Designing a minibinder against threonylcarbamoyl-AMP synthase

The target is threonylcarbamoyl-AMP synthase from Pseudoalteromonas translucida, an enzyme that makes a precursor for tRNA modification. Its site combines largely hydrophobic strand residues with loops rich in lysine and arginine. The binder is a helical protein of 70 residues.

Target sequence: MSDQSTIAAAITCLAQGEVILYPTEAVYGLGCDPDNQQAVERLLAIKQRPVEKGLILIADNYGQLLKYVDDAKIPMDKRADIFSSWPNAITWVMPAAKNTPKWLTGQYDTIAVRVTNHPTVKRLCQEFGKPLVSTSANLSGQNTVLSIAEAKSQFTEQIGYYVDEPLGGNTQPSTIKDAMNGKVFRG

Starting binder sequence: MKHFLDMTDEELQAVGDRLFERYYSGEITFDEMAEALQAIGVEREQARMIVAIGEPFNVVSFFRAAAKNQ

Predicted structure:
């Protein structure tokens, strides 16, 4: 599915603290190394996104997220719903781990996370060995881009690598739910 | 002041567009935007979540979720 040279180029950019643009299920996303503060700050600057807004992590599997979530706080009676929801496009707001960087959580002590089945994103996370920061590919206040050509026009030279692979065919953004009580924030 | 439950999707989109424009420009703060959403009847937690992770292109879906919760 994903071209190895494309994945390798994206991984090189991620490792260097650069921002990539990559396809997800419904929209193109911007991503970077969640552990690299400079990379996250670069991503926020590109989007003109206030730091107090939290960011989403997208992962190949839940194990990659354990560093960032306080798994022990998730109620036992909610765990089956959460884990069975993935890899459907559902984002869960979870308690953040004690050491989760504030540049990911914003002004909250929670973190929004999801596990994806998009083949490109799975390859990126597998090869990178960790989750990616994930946010819609748009300047704040504007619509998301619909194509790689449009993305290059909007973001110009600020993106280190454009992963030119297809979107996953969803027509709606992910549902967002609270892991603690199942409340739907966006649905 | 019209309650968000009485607004059409088009009216909700317009409210979201205007509030995000003011927030991103720095005219209003995070808390001020959350308070504006509460003034039209959105509960505090949902209002703050709209500001935290919402965007103009998806804001109506947050309002619809608020309507179902309330």
């Amino acid at each position: 599915m994903s071209d190895q040279s494309t994945i390798a180029a994206a991984i090189t950019c991620l490792a260097q603290g650069e921002v990539i643009l990559y396809p997800t299920e419904a929209v193109y996303g911007l991503g970077c190394d969640p552990d690299n503060q400079q990379a996250v700050e670069r991503l926020l600057a590109i989007k003109q996104r206030p730091v107090e807004k939290g960011l989403i992590l997208i992962a190949d599997n839940y194990g990659q997220l354990l560093k960032y979530v306080d798994d022990a706080k998730i109620p036992m009676d909610k765990r089956a719903d959460i884990f069975s929801s993935w890899p459907n496009a559902i984002t869960w707001v979870m308690p953040a781990a004690k050491n989760t960087p504030k540049w990911l959580t914003g002004q909250y002590d929670t973190i929004a996370v999801r596990v994806t089945n998009h083949p490109t994103v799975k390859r990126l996370c597998q090869e990178f060995g960790k989750p990616l920061v994930s946010t819609s590919a748009n300047l704040s206040g504007q619509n998301t881009v619909l194509s790689i050509a449009e993305a290059k026009s909007q973001f110009t030279e600020q993106i280190g690598y454009y992963v030119d692979e297809p979107l996953g065919g969803n027509t709606q953004p992910s549902t967002i739910k609270d892991a603690m009580n199942g409340k739907v924030f966006r649905g | 002041m019209k309650h968000f439950l009485d607004m059409t999707d088009e009216e909700l989109q317009a409210v979201g567009d205007r509030l995000f424009e003011r927030y991103y420009s720095g005219e209003i703060t995070f808390d001020e935007m959350a308070e504006a959403l509460q003034a039209i009847g959105v509960e505090r937690e949902q209002a703050r979540m709209i500001v935290a992770i919402g965007e103009p292109f998806n804001v109506v879906s947050f309002f619809r979720a608020a309507a179902k919760n309330q």

On the target, the strands contribute I56, V93, A112 and I176. One loop carries R49, K53 and G54, and the C-terminal tail carries K183, F185 and R186. All structures and outcomes here are computed predictions, not laboratory measurements.

Variant 1. The edits Q46F/F57E alter helix 3 and the following loop. The starting design cannot be placed reliably on the target, so the old residues have no assignable contacts. With these edits, the binder is predicted to bind far more strongly. F46 lies against target K183 and F185, and E57 hydrogen bonds to target N138. A new aromatic contact and a new polar one could both help, but their effects cannot be separated. Both edits are carried forward.

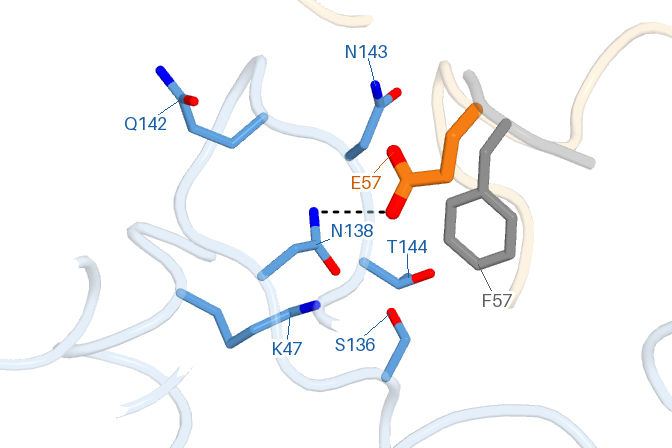
Close-up of F57E, with the old side chain gray, the new one orange, and target residues including K47, S136 and N138 blue. Dashes in these pictures mark polar contacts in a single prediction; the discussion ignores those that don't recur across predictions.

Variant 2. I53Y replaces a helix 3 isoleucine that touches target G54 and I176. The variant is predicted to keep about the same affinity. Y53 reaches target I56 and A112 as well, but binder Y24 loses its hydrogen bonds to target R49 and K53. The gains and losses may cancel, and the edit is not adopted.

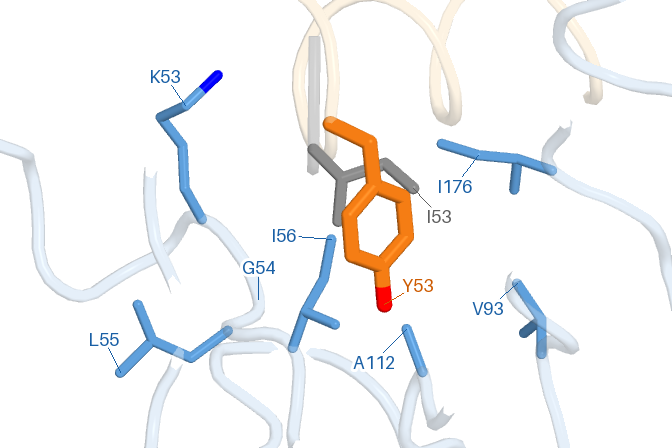
I53Y beside target G54, I56, A112 and I176.

Variant 3. M49W enlarges a helix 3 residue resting on target V93 and F185. In the prediction, this variant looks like a far worse binder than the best design so far. It has no reliable placement, perhaps because the rigid indole cannot fit where a flexible methionine does. M49 stays.

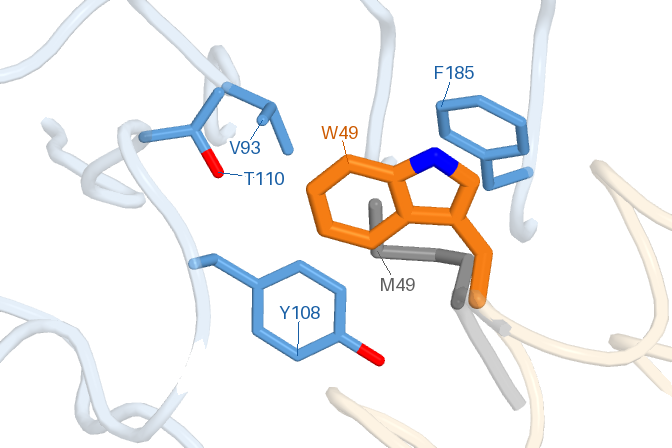
M49W with target V93, Y108, T110 and F185.

Variant 4. M49F/I53Y changes both the methionine on target V93 and F185 and the isoleucine on target G54 and I176. Edited this way, the binder is expected to bind less strongly. F49 adds target I176 to its contacts, Y53 meets target G54 and A112, and binder Y24 again loses its hydrogen bonds. Since I53Y alone is about neutral, the ring at position 49 is the likely cost. Neither edit is kept.

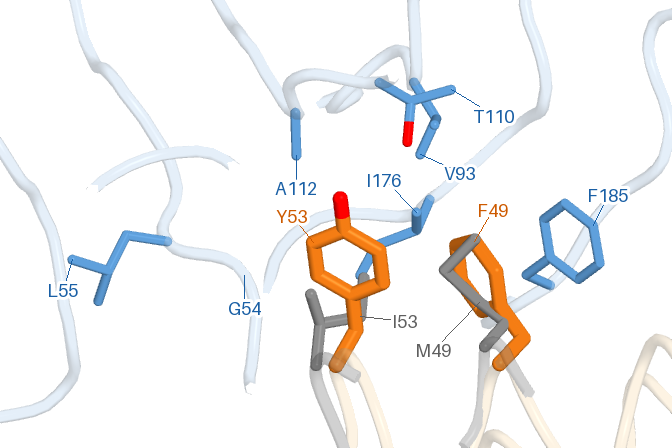
M49F/I53Y among target G54, V93, A112, I176 and F185.

Variant 5. D31L replaces a helix 2 aspartate that has no persistent contact with the target. The variant loses a great deal of predicted affinity, and its position on the target becomes uncertain. The contacts do not explain this, although losing a negative charge could matter against so basic a site. D31 is retained.

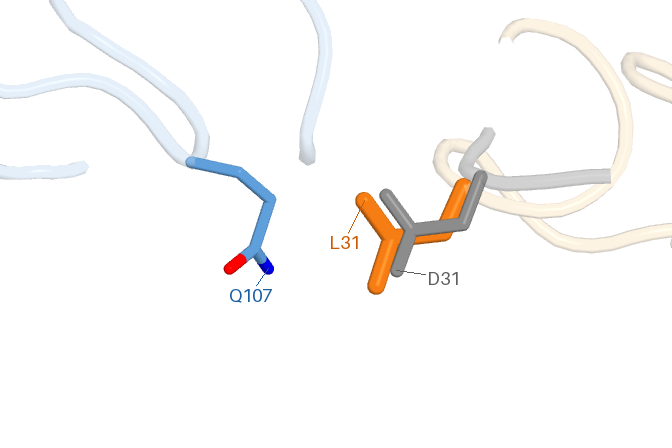
D31L near target Q107.

Variant 6. A52E changes a helix 3 alanine that touches target Y108 and shares a backbone hydrogen bond with target G54. As modelled, the variant looks like a better binder than the best design so far. The backbone bond survives, while position 52 leaves target Y108 and binder I53 eases away from target I176. Binder R48 now hydrogen bonds to target T110 in place of Y108. This rearrangement or the added negative charge may account for the gain. A52E is carried forward.

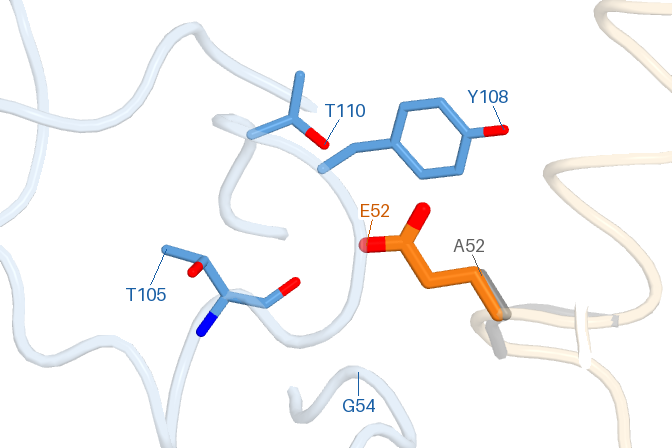
A52E with target G54, T105, Y108 and T110.

Variant 7. E55Y removes a loop glutamate that lies against target R49 and forms a salt bridge with it. After this edit, the binder is predicted to bind far less strongly. No dependable complex emerges. Tyrosine cannot supply the charge that pairs with arginine, which suggests that the salt bridge helps locate the loop. E55 stays.

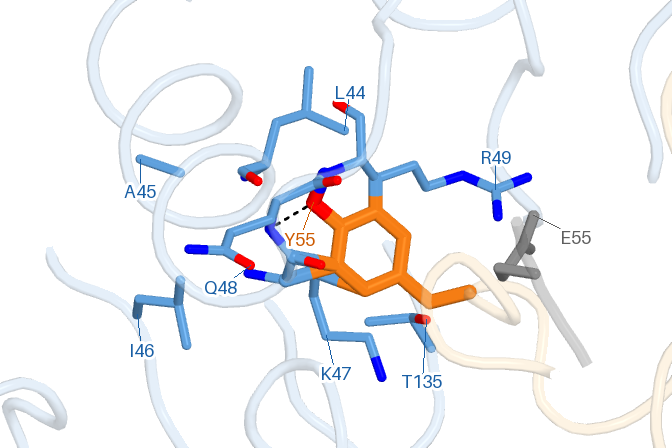
E55Y with target K47, Q48 and R49, the old binder superimposed on the new pose.

Variant 8. E52A/E57D restores alanine where the backbone bonds to target G54, and shortens the loop glutamate that now hydrogen bonds to target S136. The variant's computed affinity falls sharply, and it has no trustworthy binding position. It differs from variant 1 only by E57D, so the shorter acid is implicated, perhaps because it cannot reach target S136 or N138. Both glutamates are retained.

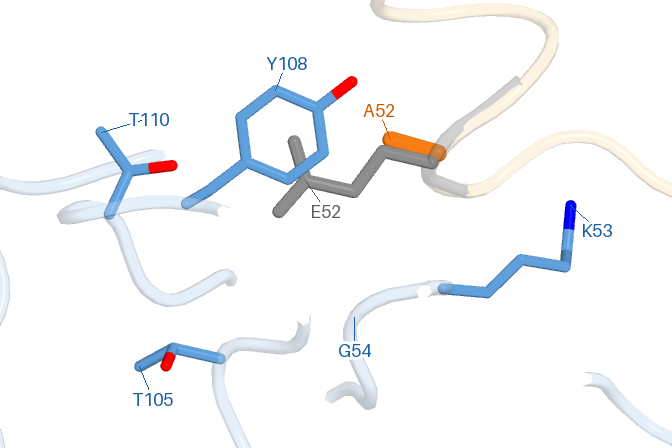
E52A beside target K53, G54, Y108 and T110.

Variant 9. Y24E replaces a helix 1 tyrosine that hydrogen bonds to target R49 and K53 and lies against R49 and P50. The prediction makes this a much worse binder than the best design so far. Its contacts cannot be assigned with confidence. An acid might seem suited to this basic loop, but charge apparently cannot replace the tyrosine's ring and reach. Y24 stays.

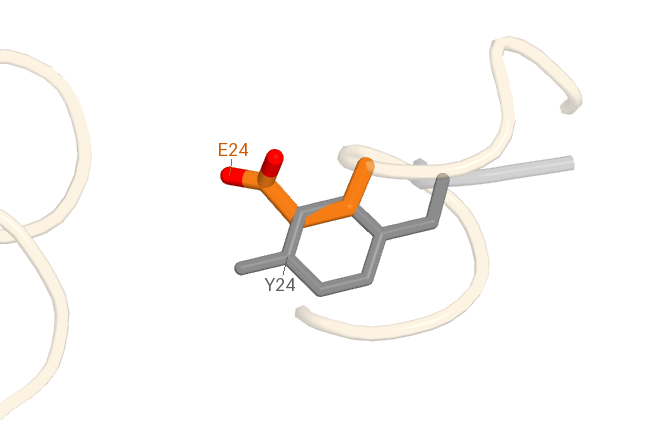
Y24E, with the old binder superimposed on the new pose and no target residue drawn.

Variant 10. S61E puts an acid in helix 4, where serine touches target R186. So edited, the binder is expected to bind far less strongly. Despite the possibility of a salt bridge, no convincing arrangement on the target appears. The longer, charged side chain may be hard to accommodate here. The edit is dropped.

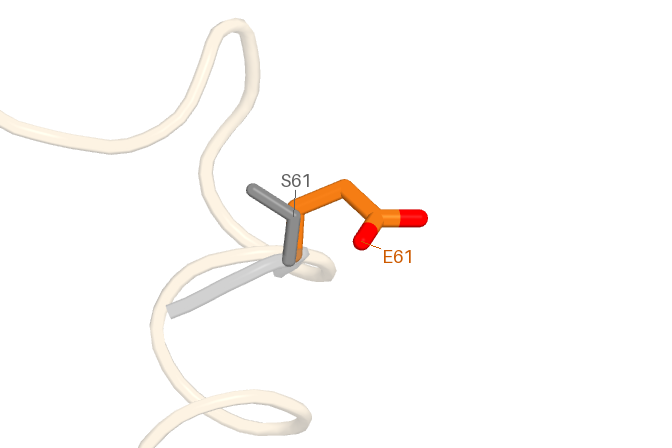
S61E in an overlay of the old binder on the new pose, without target residues.

Variant 11. S61Q gives the same serine, next to target R186, a longer but neutral replacement. The variant loses predicted affinity. Q61 still touches R186, while binder R48 moves its hydrogen bond from target T110 to Y108. Both longer side chains fare worse than serine, so small size probably matters, with charge an added penalty. S61 remains.

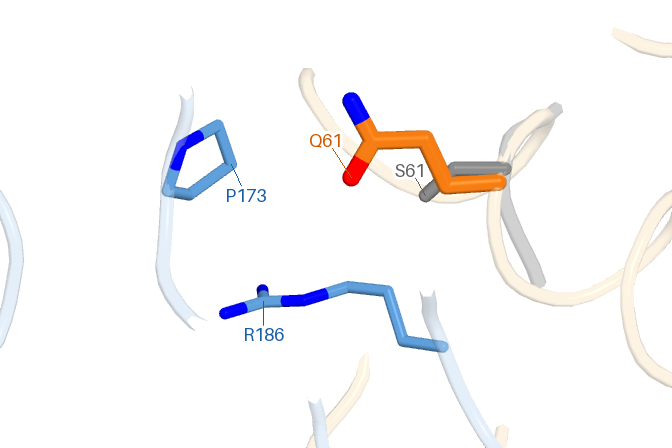
S61Q with target P173 and R186.

Variant 12. F62L removes a helix 4 ring that contacts target I176, F185 and R186. In the model, the variant looks like a far worse binder than the best design so far. It finds no well-defined place on the target. Leucine is also hydrophobic, but probably lacks the broad, flat surface needed to span this patch. F62 is kept.

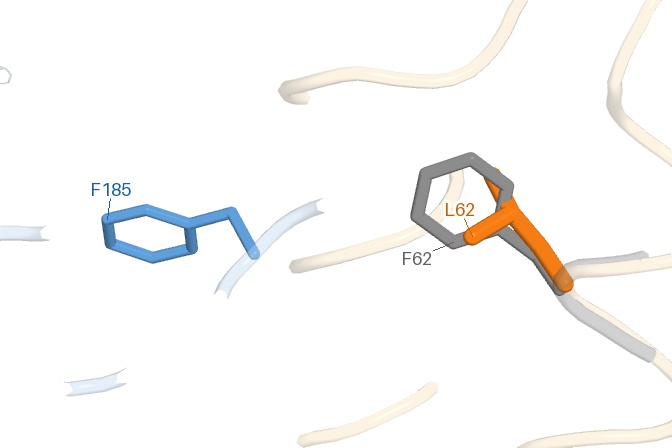
F62L and target F185, with the old binder laid over the new pose.

Variant 13. Y24W/V51Y enlarges both the tyrosine at target R49, P50 and K53 and a helix 3 valine whose backbone bonds to target K53. With both edits, the binder is predicted to bind much less strongly. W24 spreads across target K47 through P50 and hydrogen bonds to Q48 and S140, while Y51 keeps its backbone bond and leans on target K53. The binder shifts, however: its F30 leaves target Q107 and Y108, and its E45 loses a salt bridge to target K183. The displacement may outweigh the new contacts, though neither edit can be singled out. Both are discarded.

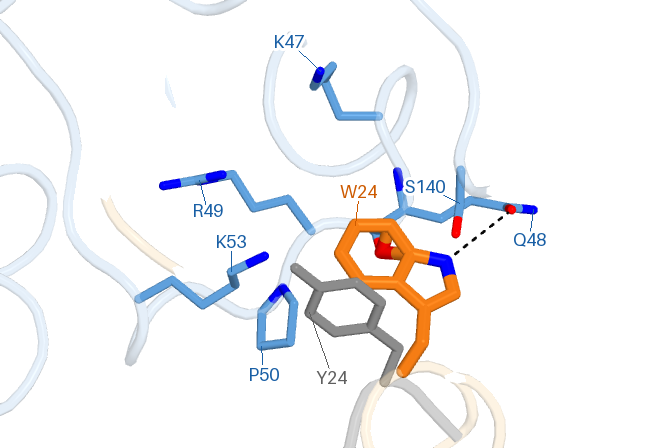
Y24W among target Q48, R49, P50, K53 and S140.

Variant 14. F46K replaces the helix 3 ring lying on target K183 and F185. The variant suffers a large loss of predicted affinity and can no longer be positioned reliably. Lysine removes the aromatic surface and would bring a positive charge close to target K183, and either could be harmful. F46 stays.

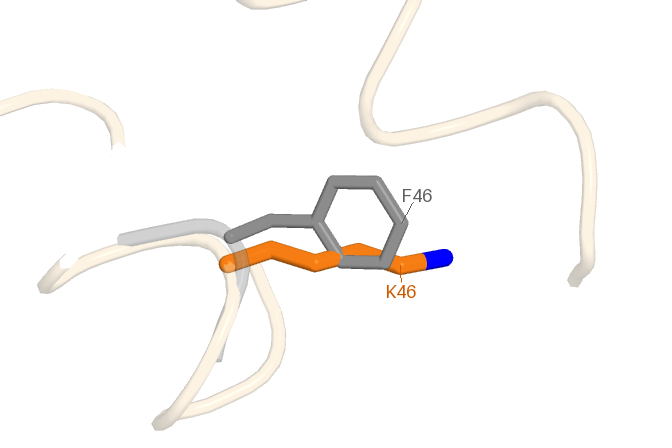
F46K, with the old binder overlaid on the new pose and no target residue shown.

Variant 15. I53Y is now made in the binder carrying E52, where I53 only grazes target K53, I56, V93, A112 and I176. The modelled variant looks like a better binder than the best design so far. Y53 settles against target G54 and A112. Binder F30 gains contact with target E52, and binder N58 with target R186, although other contacts lapse, including binder M49 with target V93. Unlike in variant 2, binder Y24 keeps its hydrogen bonds, which may be why the larger ring helps in this background. I53Y is carried forward.

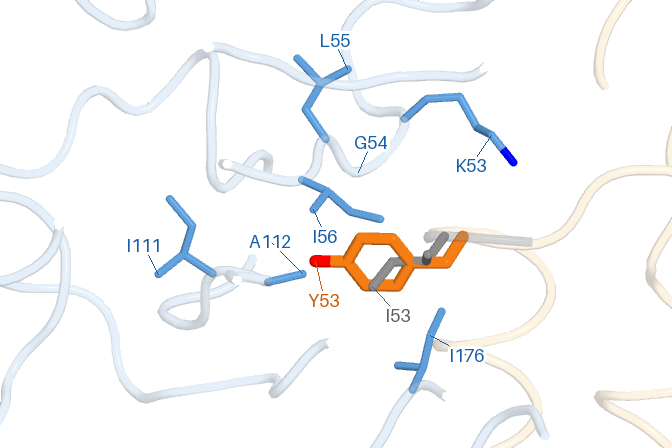
I53Y with target K53, G54, I56, A112 and I176.

Variant 16. M49F replaces the methionine, which now rests only on target F185. With this edit, the binder is expected to bind less strongly. F49 touches target V93 and F185, and binder Y53 also reaches V93, but binder F30 loses target E52. Every variant with a ring at position 49 fares worse, suggesting that a slim, flexible chain fits best. M49 is retained.

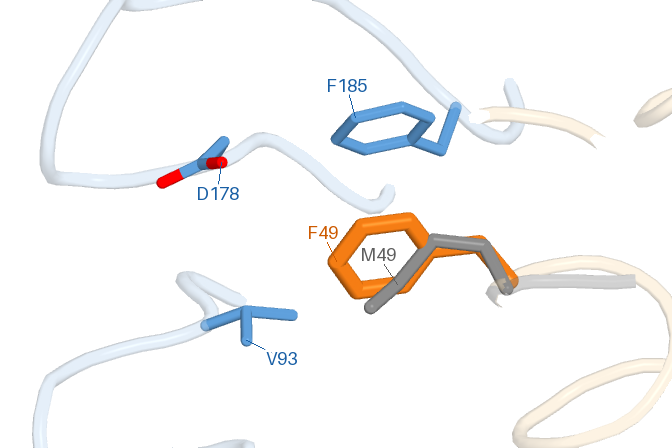
M49F beside target V93, D178 and F185.

Variant 17. E21R reverses the charge of a helix 1 residue with no lasting target contact. The variant gains slightly in predicted affinity. R21 makes no lasting contact either, so the interface offers no explanation for this small change. The edit is kept.

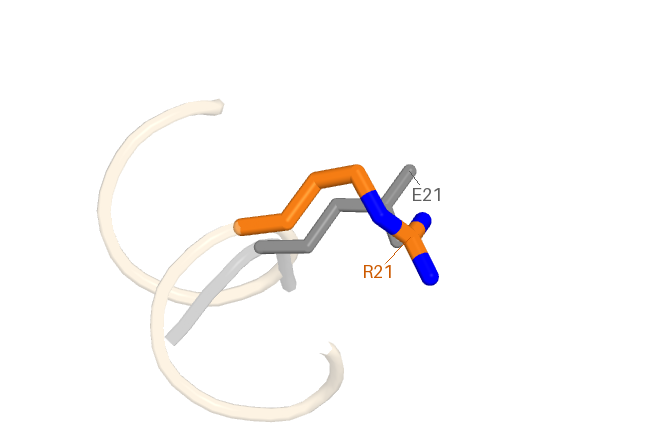
E21R, with no target residue near enough to draw.

The best design overall is variant 17, which carries E21R/Q46F/A52E/I53Y/F57E. It is predicted to bind far more strongly than the starting design, with moderate confidence in its modelled interface.

Final binder sequence: MKHFLDMTDEELQAVGDRLFRRYYSGEITFDEMAEALQAIGVEREFARMIVEYGEPENVVSFFRAAAKNQ

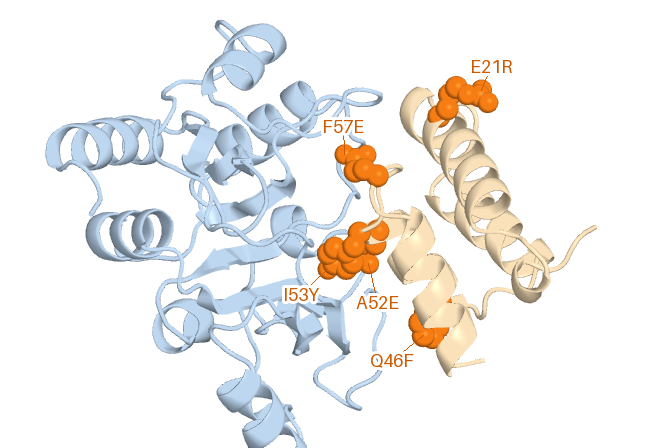
The whole final complex, with the target pale blue, the binder pale orange, and side chains that differ from the start as orange spheres.

Against this target, the predictions favor a hydrophobic group around target F185: phenylalanines at binder positions 46 and 62, with a flexible methionine at 49. Tyrosine at binder position 53 covers target G54 and A112, but is favored only once glutamate occupies position 52, whose backbone bonds to target G54. For the polar part of the site, they favor binder Y24 against target R49, P50 and K53, binder E55 paired with target R49, and the full length of binder E57 reaching toward target N138.

The predictions disfavor rings at binder position 49, longer side chains at 61, leucine at 62, lysine at 46, and enlarging 24 and 51 together. They also favor keeping binder D31 over leucine, despite its lack of steady contacts. Although the site is basic, a nearby arginine is not enough to justify an acid: glutamate is favored at binder positions 52, 55 and 57, but strongly disfavored at 24 and 61.